User: A tyrosine lies among leucines on the helical surface of this target, a bacterial Myb-like domain-containing protein, with an arginine close by. How do mutations affect a nanobody aimed there?

Target: MDTTSNNTMQQDQEESKRTYRHWTTLEDRKLLELRNSGMKFRHIAEQLSRTPISVEKRYRKILKGDI

Starting nanobody: QVKLEESGGGLVQAGRSLRLSCAASEHYFSIILMGWFRQAPGKERESVAVIGWGDGITSYADSVKGRFTISRDNAKKTLYLQMNSLKPEDTAVYYCAARTASNLGFISWGQGTQVTVSS

The predicted pose of the binder on its target:
Amino acid sequence: MDTTSNNTMQQDQEESKRTYRHWTTLEDRKLLELRNSGMKFRHIAEQLSRTPISVEKRYRKILKGDI
Amino acid sequence: QVKLEESGGGLVQAGRSLRLSCAASEHYFSIILMGWFRQAPGKERESVAVIGWGDGITSYADSVKGRFTISRDNAKKTLYLQMNSLKPEDTAVYYCAARTASNLGFISWGQGTQVTVSS
């Protein structure tokens, strides 16, 4: 909770504020479902209102088995 | 529920190779990721390698990169781990695990296969 509500220091304040949001369990499940169906990260990003880089980074973090 | 059966472990000399297999019995529709984990005596279980079942994208622990290769055969419903250049520190029980879309982590685990690497 506390880390999720605190602002992180970013170089591009506007873009960082708009793009920084925590991944929810629901979003993780949707990412996995769409990827397993063959969807490209760019299209998954459109559905989740995230950048393709954020989506791919999240997927690889899940692959590491840490989350 | 997915049932996982590991095989291929054994005692080998350092520098040699082993290939582990993990057969997944029925109900592949829900599997999205599969992976190999290992646990040595007195240590916590750690991720070794994971593969996206549909896309083939892989992730490896730093300690095994360049030496281990995870792969899958979707037709045979089988996951593999090729372990080359084995070291005594690779000694552990190796577990196969699967993750589905509806869960928060790897939820199906096999019984494990012992790998022992002697110097």

Advisor: Every structure and binding outcome here is computed, with no experiment behind it. Numbering runs sequentially along each chain, without an antibody scheme. Each mutant is built on and compared with the baseline, the best design so far.

User: Binder D55 in CDR2 forms a salt bridge with target R35 and a hydrogen bond with target Y59, while A101 in CDR3 touches target E33. Might D55P with A101T bind more poorly?

Advisor: Yes, poorer binding is expected, and no reliable pose emerges. Proline can supply neither of the aspartate's polar bonds, a plausible cause, though A101T may contribute.

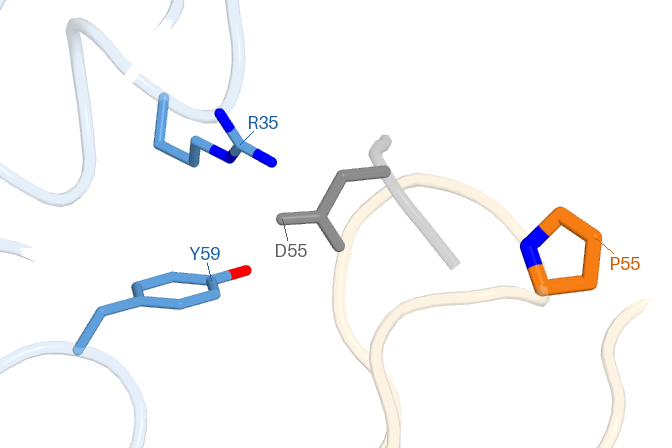
D55P laid onto the baseline pose near target R35 and Y59, with the old side chain gray, the new one orange and target residues blue. These views use one predicted model apiece and draw its polar contacts as dashes; the description keeps to bonds found in a majority of the models.

User: Binder I32 in CDR1 rests against target L32, E33 and N36. Does I32T, paired with D55V at the R35 salt bridge, retain, exceed or fall short of baseline binding?

Advisor: It falls far short in the prediction, with no dependable placement. Valine removes the charge facing R35 and threonine makes a hydrophobic contact more polar, so either could be responsible.

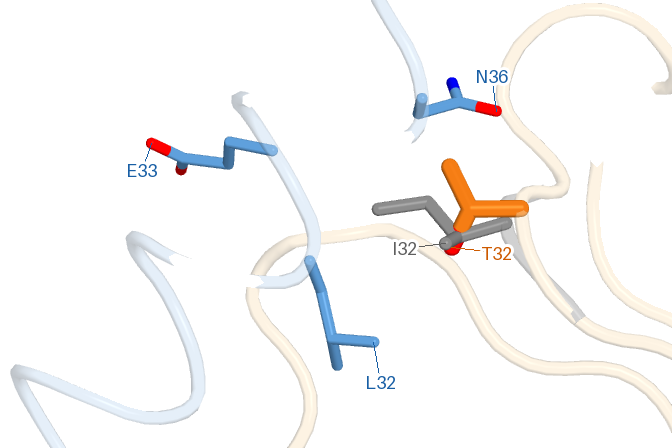
I32T laid onto the baseline pose beside target L32, E33 and N36.

User: Binder V50 in CDR2 contacts target L63. Evaluate V50P with D55T, again replacing the partner of R35 and Y59: better, worse or equivalent?

Advisor: A worse binder, as modelled, and its pose is uncertain. Threonine can hydrogen-bond but cannot form a salt bridge, and proline may distort the strand carrying position 50.

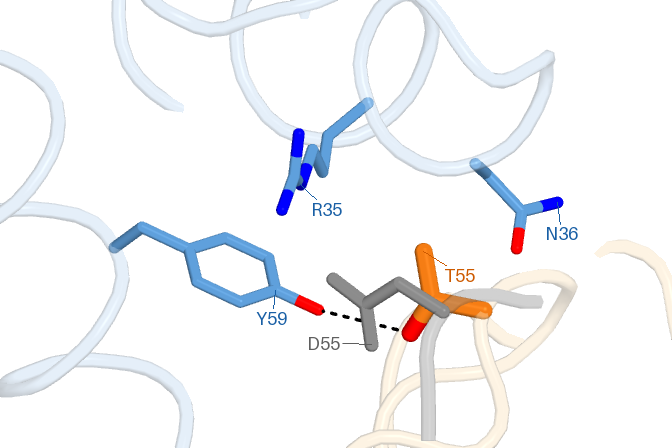
D55T with target R35, N36 and Y59.

User: Binder L33 in CDR1 lies against target Y59, and L104 in CDR3 against target T25. If the baseline acquires L33K and L104F, which way does binding move?

Advisor: Sharply downward, most likely, with no trustworthy pose. Lysine brings a charge to a largely hydrophobic patch, which could be costly, but its effect cannot be separated from the phenylalanine's.

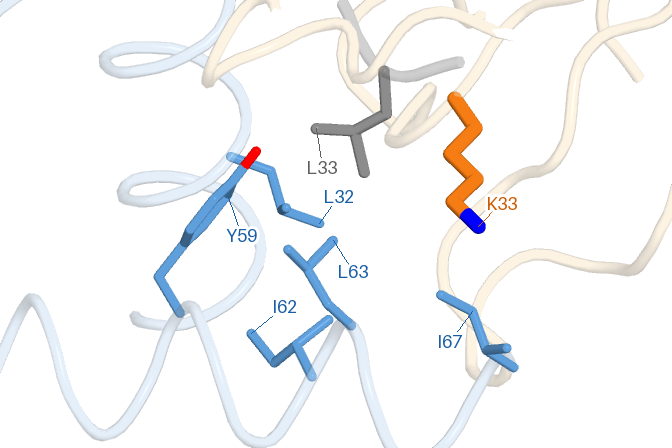
L33K among target L32, Y59, I62, L63 and I67.

User: Binder I31 in CDR1 only grazes target N36, as S102 in CDR3 does target R29. Is I31D with S102R a gain or a loss?

Advisor: Seemingly a loss of predicted binding, and the complex is poorly defined. An arginine near R29 might be repelled, but such faint original contacts explain little.

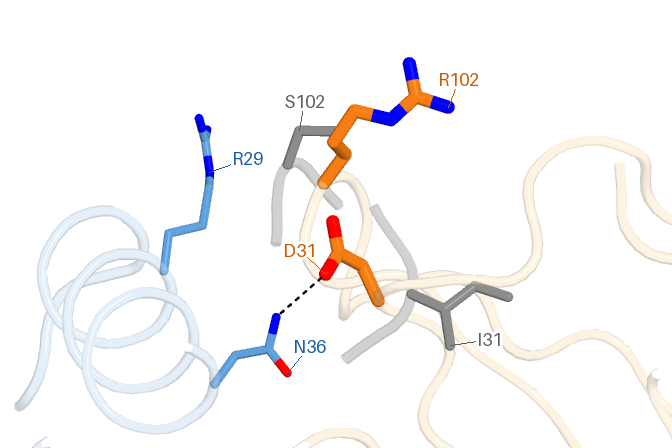
I31D and S102R with target R29 and N36.

User: Might I32V alone, shortening the binder side chain that meets target L32, E33 and N36, bind more poorly?

Advisor: No, it is predicted to bind far better, and it becomes the baseline. V32 keeps the contacts with L32 and N36 and gives up E33. Perhaps the smaller hydrophobic side chain lets the surfaces settle together, though the contacts alone do not explain so large a gain.

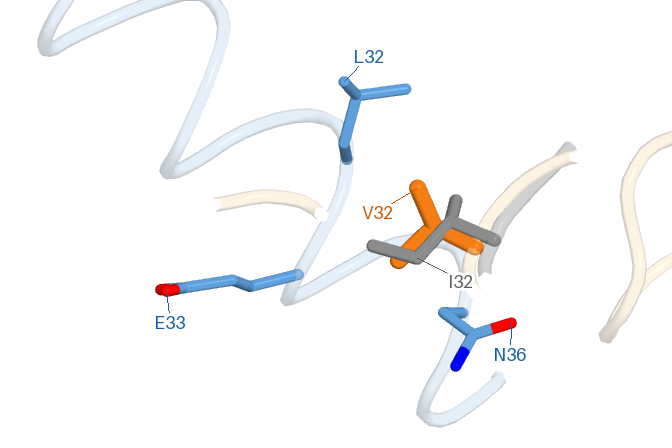
I32V beside target L32, E33 and N36.

User: Binder G52 in CDR2 brushes target Y59 and L63, and A101 meets target E33. Does G52S with A101G retain, exceed or fall short of the new baseline?

Advisor: It falls well short in computed binding and has no convincing pose. Serine may crowd a tight spot, while glycine removes the methyl group facing E33 and may loosen CDR3.

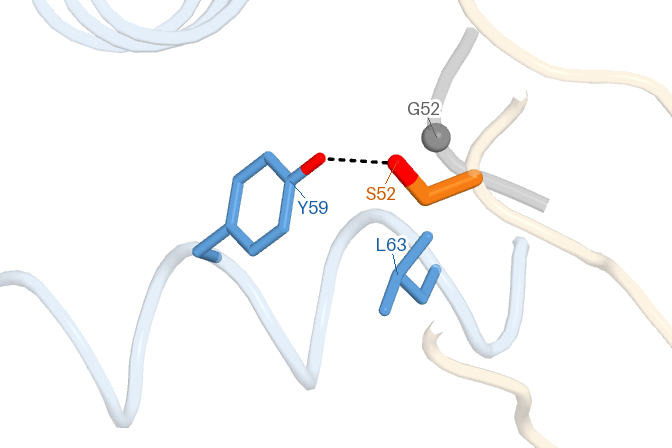
G52S near target Y59 and L63.

User: Binder S102 skims target R29, and L104 now touches target T25 in this baseline too. How does S102N with L104A rate: better, worse or equivalent?

Advisor: Equivalent in the prediction, so the baseline stays. N102 still skims R29, A104 has no lasting contact, and binder I57 loses touch with target F41. The leucine's contact with T25 apparently contributes little.

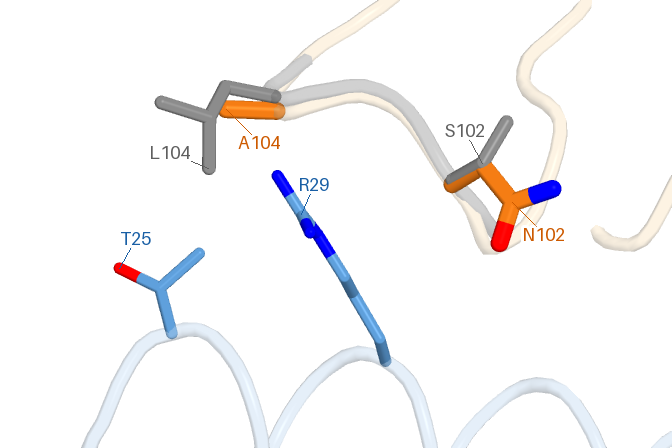
S102N and L104A with target T25 and R29.

User: Binder D55 bonds to target R35 and Y59, and S59 in CDR2 touches target L63. With D55F and S59L, where does binding go?

Advisor: Steeply downward, most likely, and the nanobody cannot be placed reliably. Both mutations trade polar groups for hydrophobic bulk, and phenylalanine probably cannot make up for the aspartate's bonds.

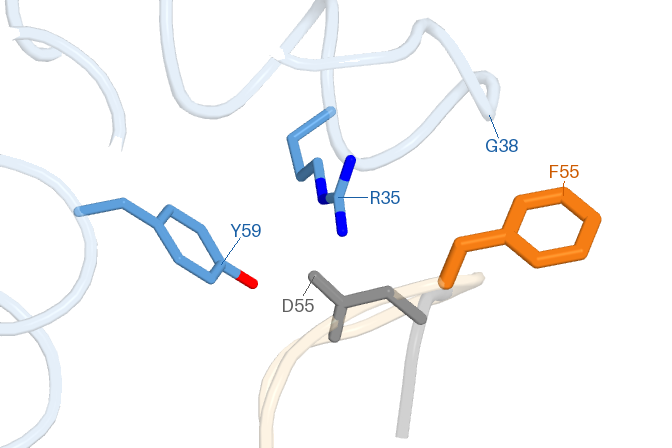
D55F with target R35, G38 and Y59.

User: The backbone of binder G54 in CDR2 hydrogen-bonds to target N36, next to D55's bonds with R35 and Y59. Is G54T with D55Q a gain or a loss?

Advisor: A large predicted loss. T54 nestles against N36 and hydrogen-bonds to it, including its backbone. Q55 touches target R35 and G38, but the salt bridge and the bond to Y59 are gone. The new contacts seem a poor exchange for the carboxylate, although T54 could also strain the loop.

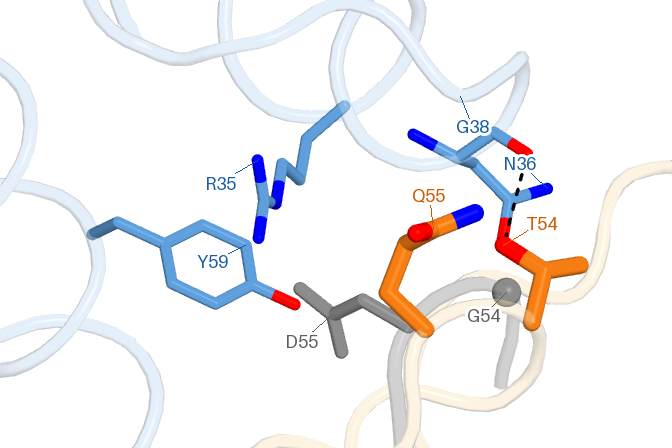
D55Q and G54T with target R35, N36, G38 and Y59.

User: In this baseline, binder L33 lies against target L32 and L63, and V50 also meets L63. Might L33E with V50W bind more poorly?

Advisor: Yes, much poorer binding is expected, with no settled pose. A charge among the target's leucines and a bulky ring in place of valine could each disrupt the hydrophobic patch.

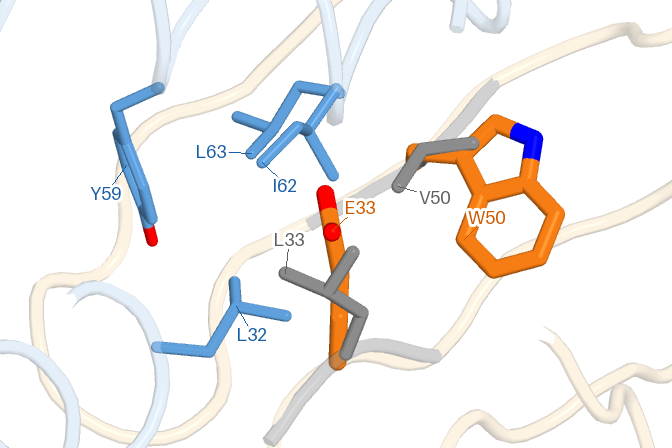
L33E and V50W laid onto the baseline pose near target L32, Y59, I62 and L63.

User: Binder G52 lightly touches target Y59 and L63, while D55 engages R35 and Y59. Does G52R with D55G retain, exceed or fall short of baseline binding?

Advisor: It is predicted to fall far short, and no credible arrangement appears. The pair removes the acid facing R35 and adds a long, positive side chain where space is probably scarce.

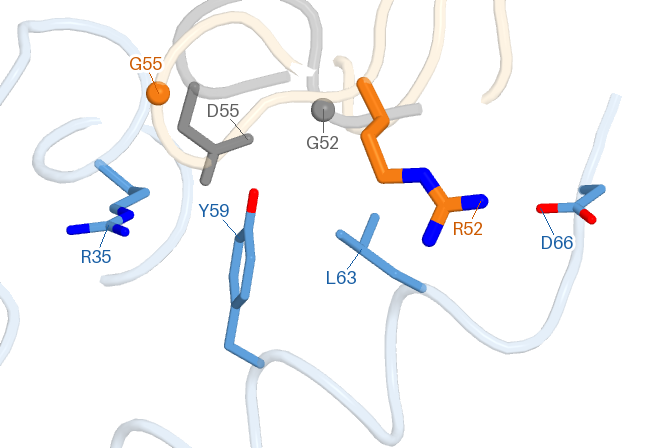
D55G and G52R with target R35, Y59, L63 and D66.

User: Binder I31 now hydrogen-bonds to target N36 through its backbone. Is I31H better, worse or equivalent?

Advisor: Much worse, as modelled, with no reliable pose. Histidine could offer the same backbone bond, so the contacts do not account for this. The isoleucine may help shape CDR1.

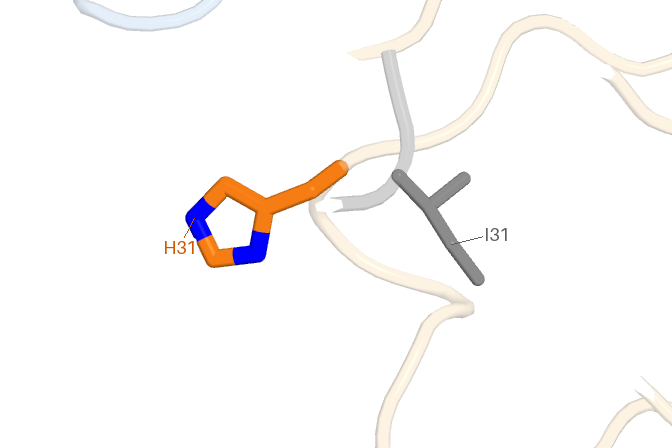
I31H, with no target residue close enough to be drawn.

User: Binder S59 touches target L63, and A101 touches target E33. If the baseline takes on S59N and A101K, which way does binding move?

Advisor: Upward, most likely, and this mutant becomes the baseline. N59 reaches target K64 as well as L63, while K101 only grazes R29 and E33. Elsewhere, binder S47 hydrogen-bonds to the backbone of K64, binder F37 meets target G65, and binder R99 meets target L32. The I31 bond to N36 and the I57 contact with F41 disappear. A small shift toward the end of the target's last helix may explain the gain, but neither mutation can claim it alone.

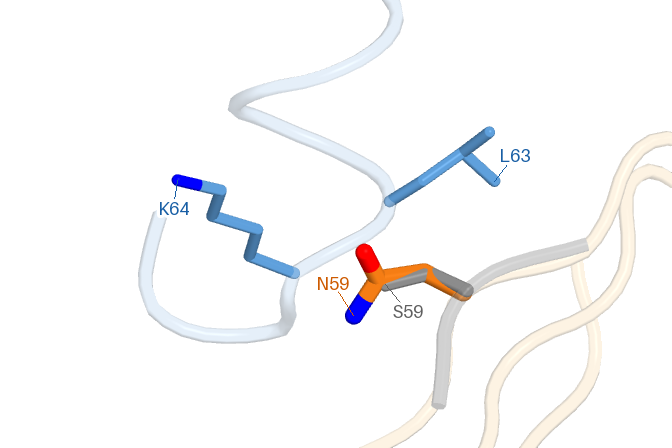
S59N beside target L63 and K64.

User: In CDR3, binder L104 now contacts target T25 and R29, and F106 brushes target G65. Is L104Y with F106W a gain or a loss?

Advisor: Seemingly a gain in predicted binding, and both mutations join the baseline. Y104 lies against T25, D28 and R29 and hydrogen-bonds to D28, while W106 sits more firmly on G65. The larger rings probably cover more surface, with tyrosine's hydroxyl suiting the acidic D28, though their shares are unresolved.

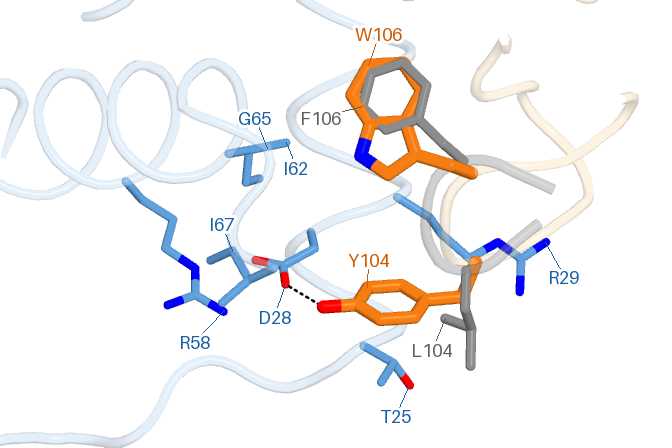
L104Y and F106W with target T25, D28, R29, R58, I62, G65 and I67.

User: Binder K101 now touches target E33 and makes a backbone hydrogen bond to R29, while Y104 spans T25, D28 and R29. Might reverting them, with K101A and Y104L, weaken binding?

Advisor: Yes, far weaker binding is expected. A101 keeps only E33, and L104 only T25. Binder S47 loses its bond to K64, and binder R99 loses both its contact with L32 and a hydrogen bond to the backbone of target I67. One or both of K101 and Y104 therefore seem to steady the wider interface.

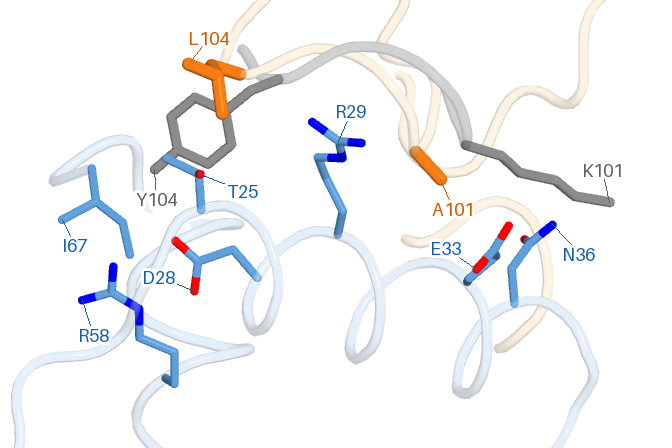
Y104L and K101A with target T25, D28, R29, E33, N36, R58 and I67.

User: Binder G52 still makes only faint contact with target Y59 and L63. Does G52V alone retain, exceed or fall short of baseline binding?

Advisor: It falls far short in the prediction. V52 presses against L63, binder Y104 gains target L26, and W106 bonds to the backbone of I67. However, G54 loses its bond to N36, and D55 its bonds to both R35 and Y59. A side chain here probably pushes CDR2 off its polar partners, which would also fit the mutants containing serine and arginine.

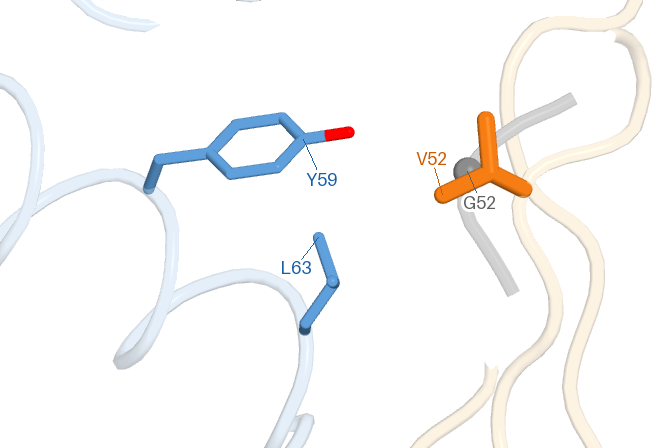
G52V against target Y59 and L63.

User: Binder V32 contacts target L32 and N36, and V50 contacts L63. Is V32H with V50Y better, worse or equivalent?

Advisor: A far worse binder, as computed. The nanobody adopts a different pose, with H32 against target R29 and Y50 against target L32. The original arrangement probably lacks room for one or both rings.

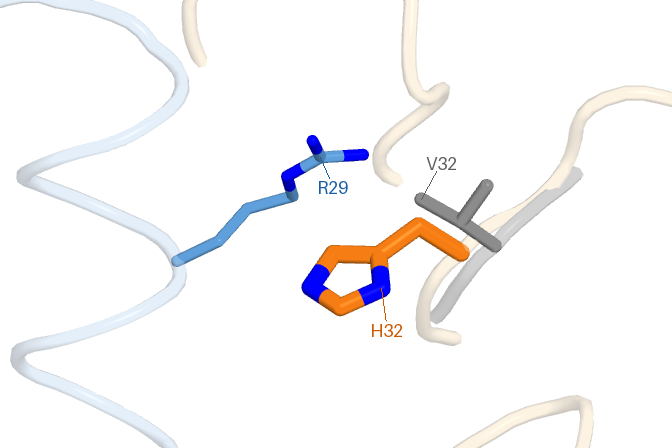
V32H near target R29, with the old binder laid onto the new pose.

User: The backbone of binder S102 now hydrogen-bonds to target R29. With S102E, where does binding go?

Advisor: Probably nowhere; the prediction stays flat and the baseline is unchanged. E102 keeps the backbone bond and forms no salt bridge with R29, so its side chain seems to add little.

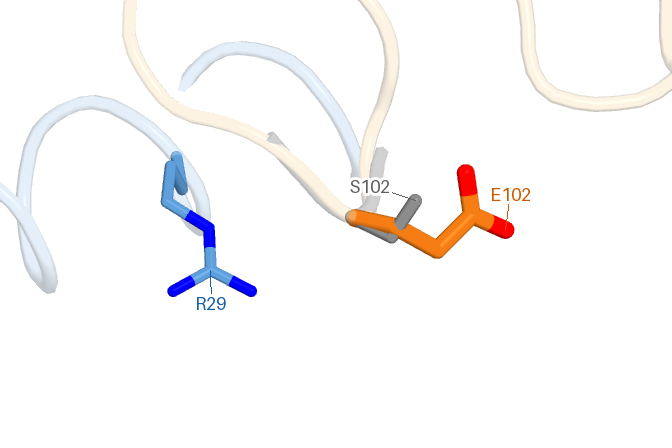
S102E beside target R29.

User: Which design is best overall?

Advisor: The one carrying I32V, S59N, A101K, L104Y and F106W. It is predicted to bind far better than the start, with a confidently modelled interface.

Final nanobody: QVKLEESGGGLVQAGRSLRLSCAASEHYFSIVLMGWFRQAPGKERESVAVIGWGDGITNYADSVKGRFTISRDNAKKTLYLQMNSLKPEDTAVYYCAARTKSNYGWISWGQGTQVTVSS

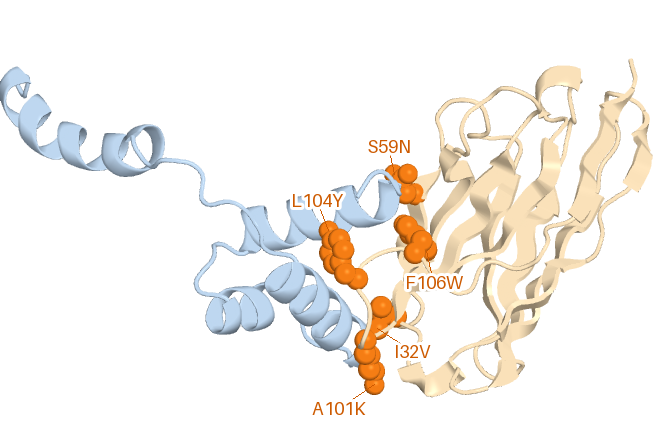
The whole final complex, with the target pale blue, the binder pale orange and side chains that differ from the start as orange spheres.

User: What does this target want from a binder?

Advisor: The predictions favor a compact hydrophobic center with polar bonds around it. Binder V32, L33, V50 and I57 cover target L32, Y59 and L63, and valine in place of isoleucine at 32 is the clearest single gain. In CDR2, they favor glycine at 52, the G54 backbone bond to N36, and aspartate at 55 to engage R35 and Y59. Every mutant replacing D55 fares worse, although each carries a second mutation.

At the edges, they favor N59 beside target L63 and K64 together with K101 beside E33, and the aromatic pair of Y104 on T25, D28 and R29 and W106 on G65. Binder S47 and R99 add bonds to the target's backbone, while position 102 appears to accept serine, asparagine or glutamate.

They argue against valine or other added bulk at binder position 52 and histidine at 31. Less certainly, since the evidence comes from paired mutations, they also disfavor charges at 33, rings at 32 or 50, and giving up the acid at 55.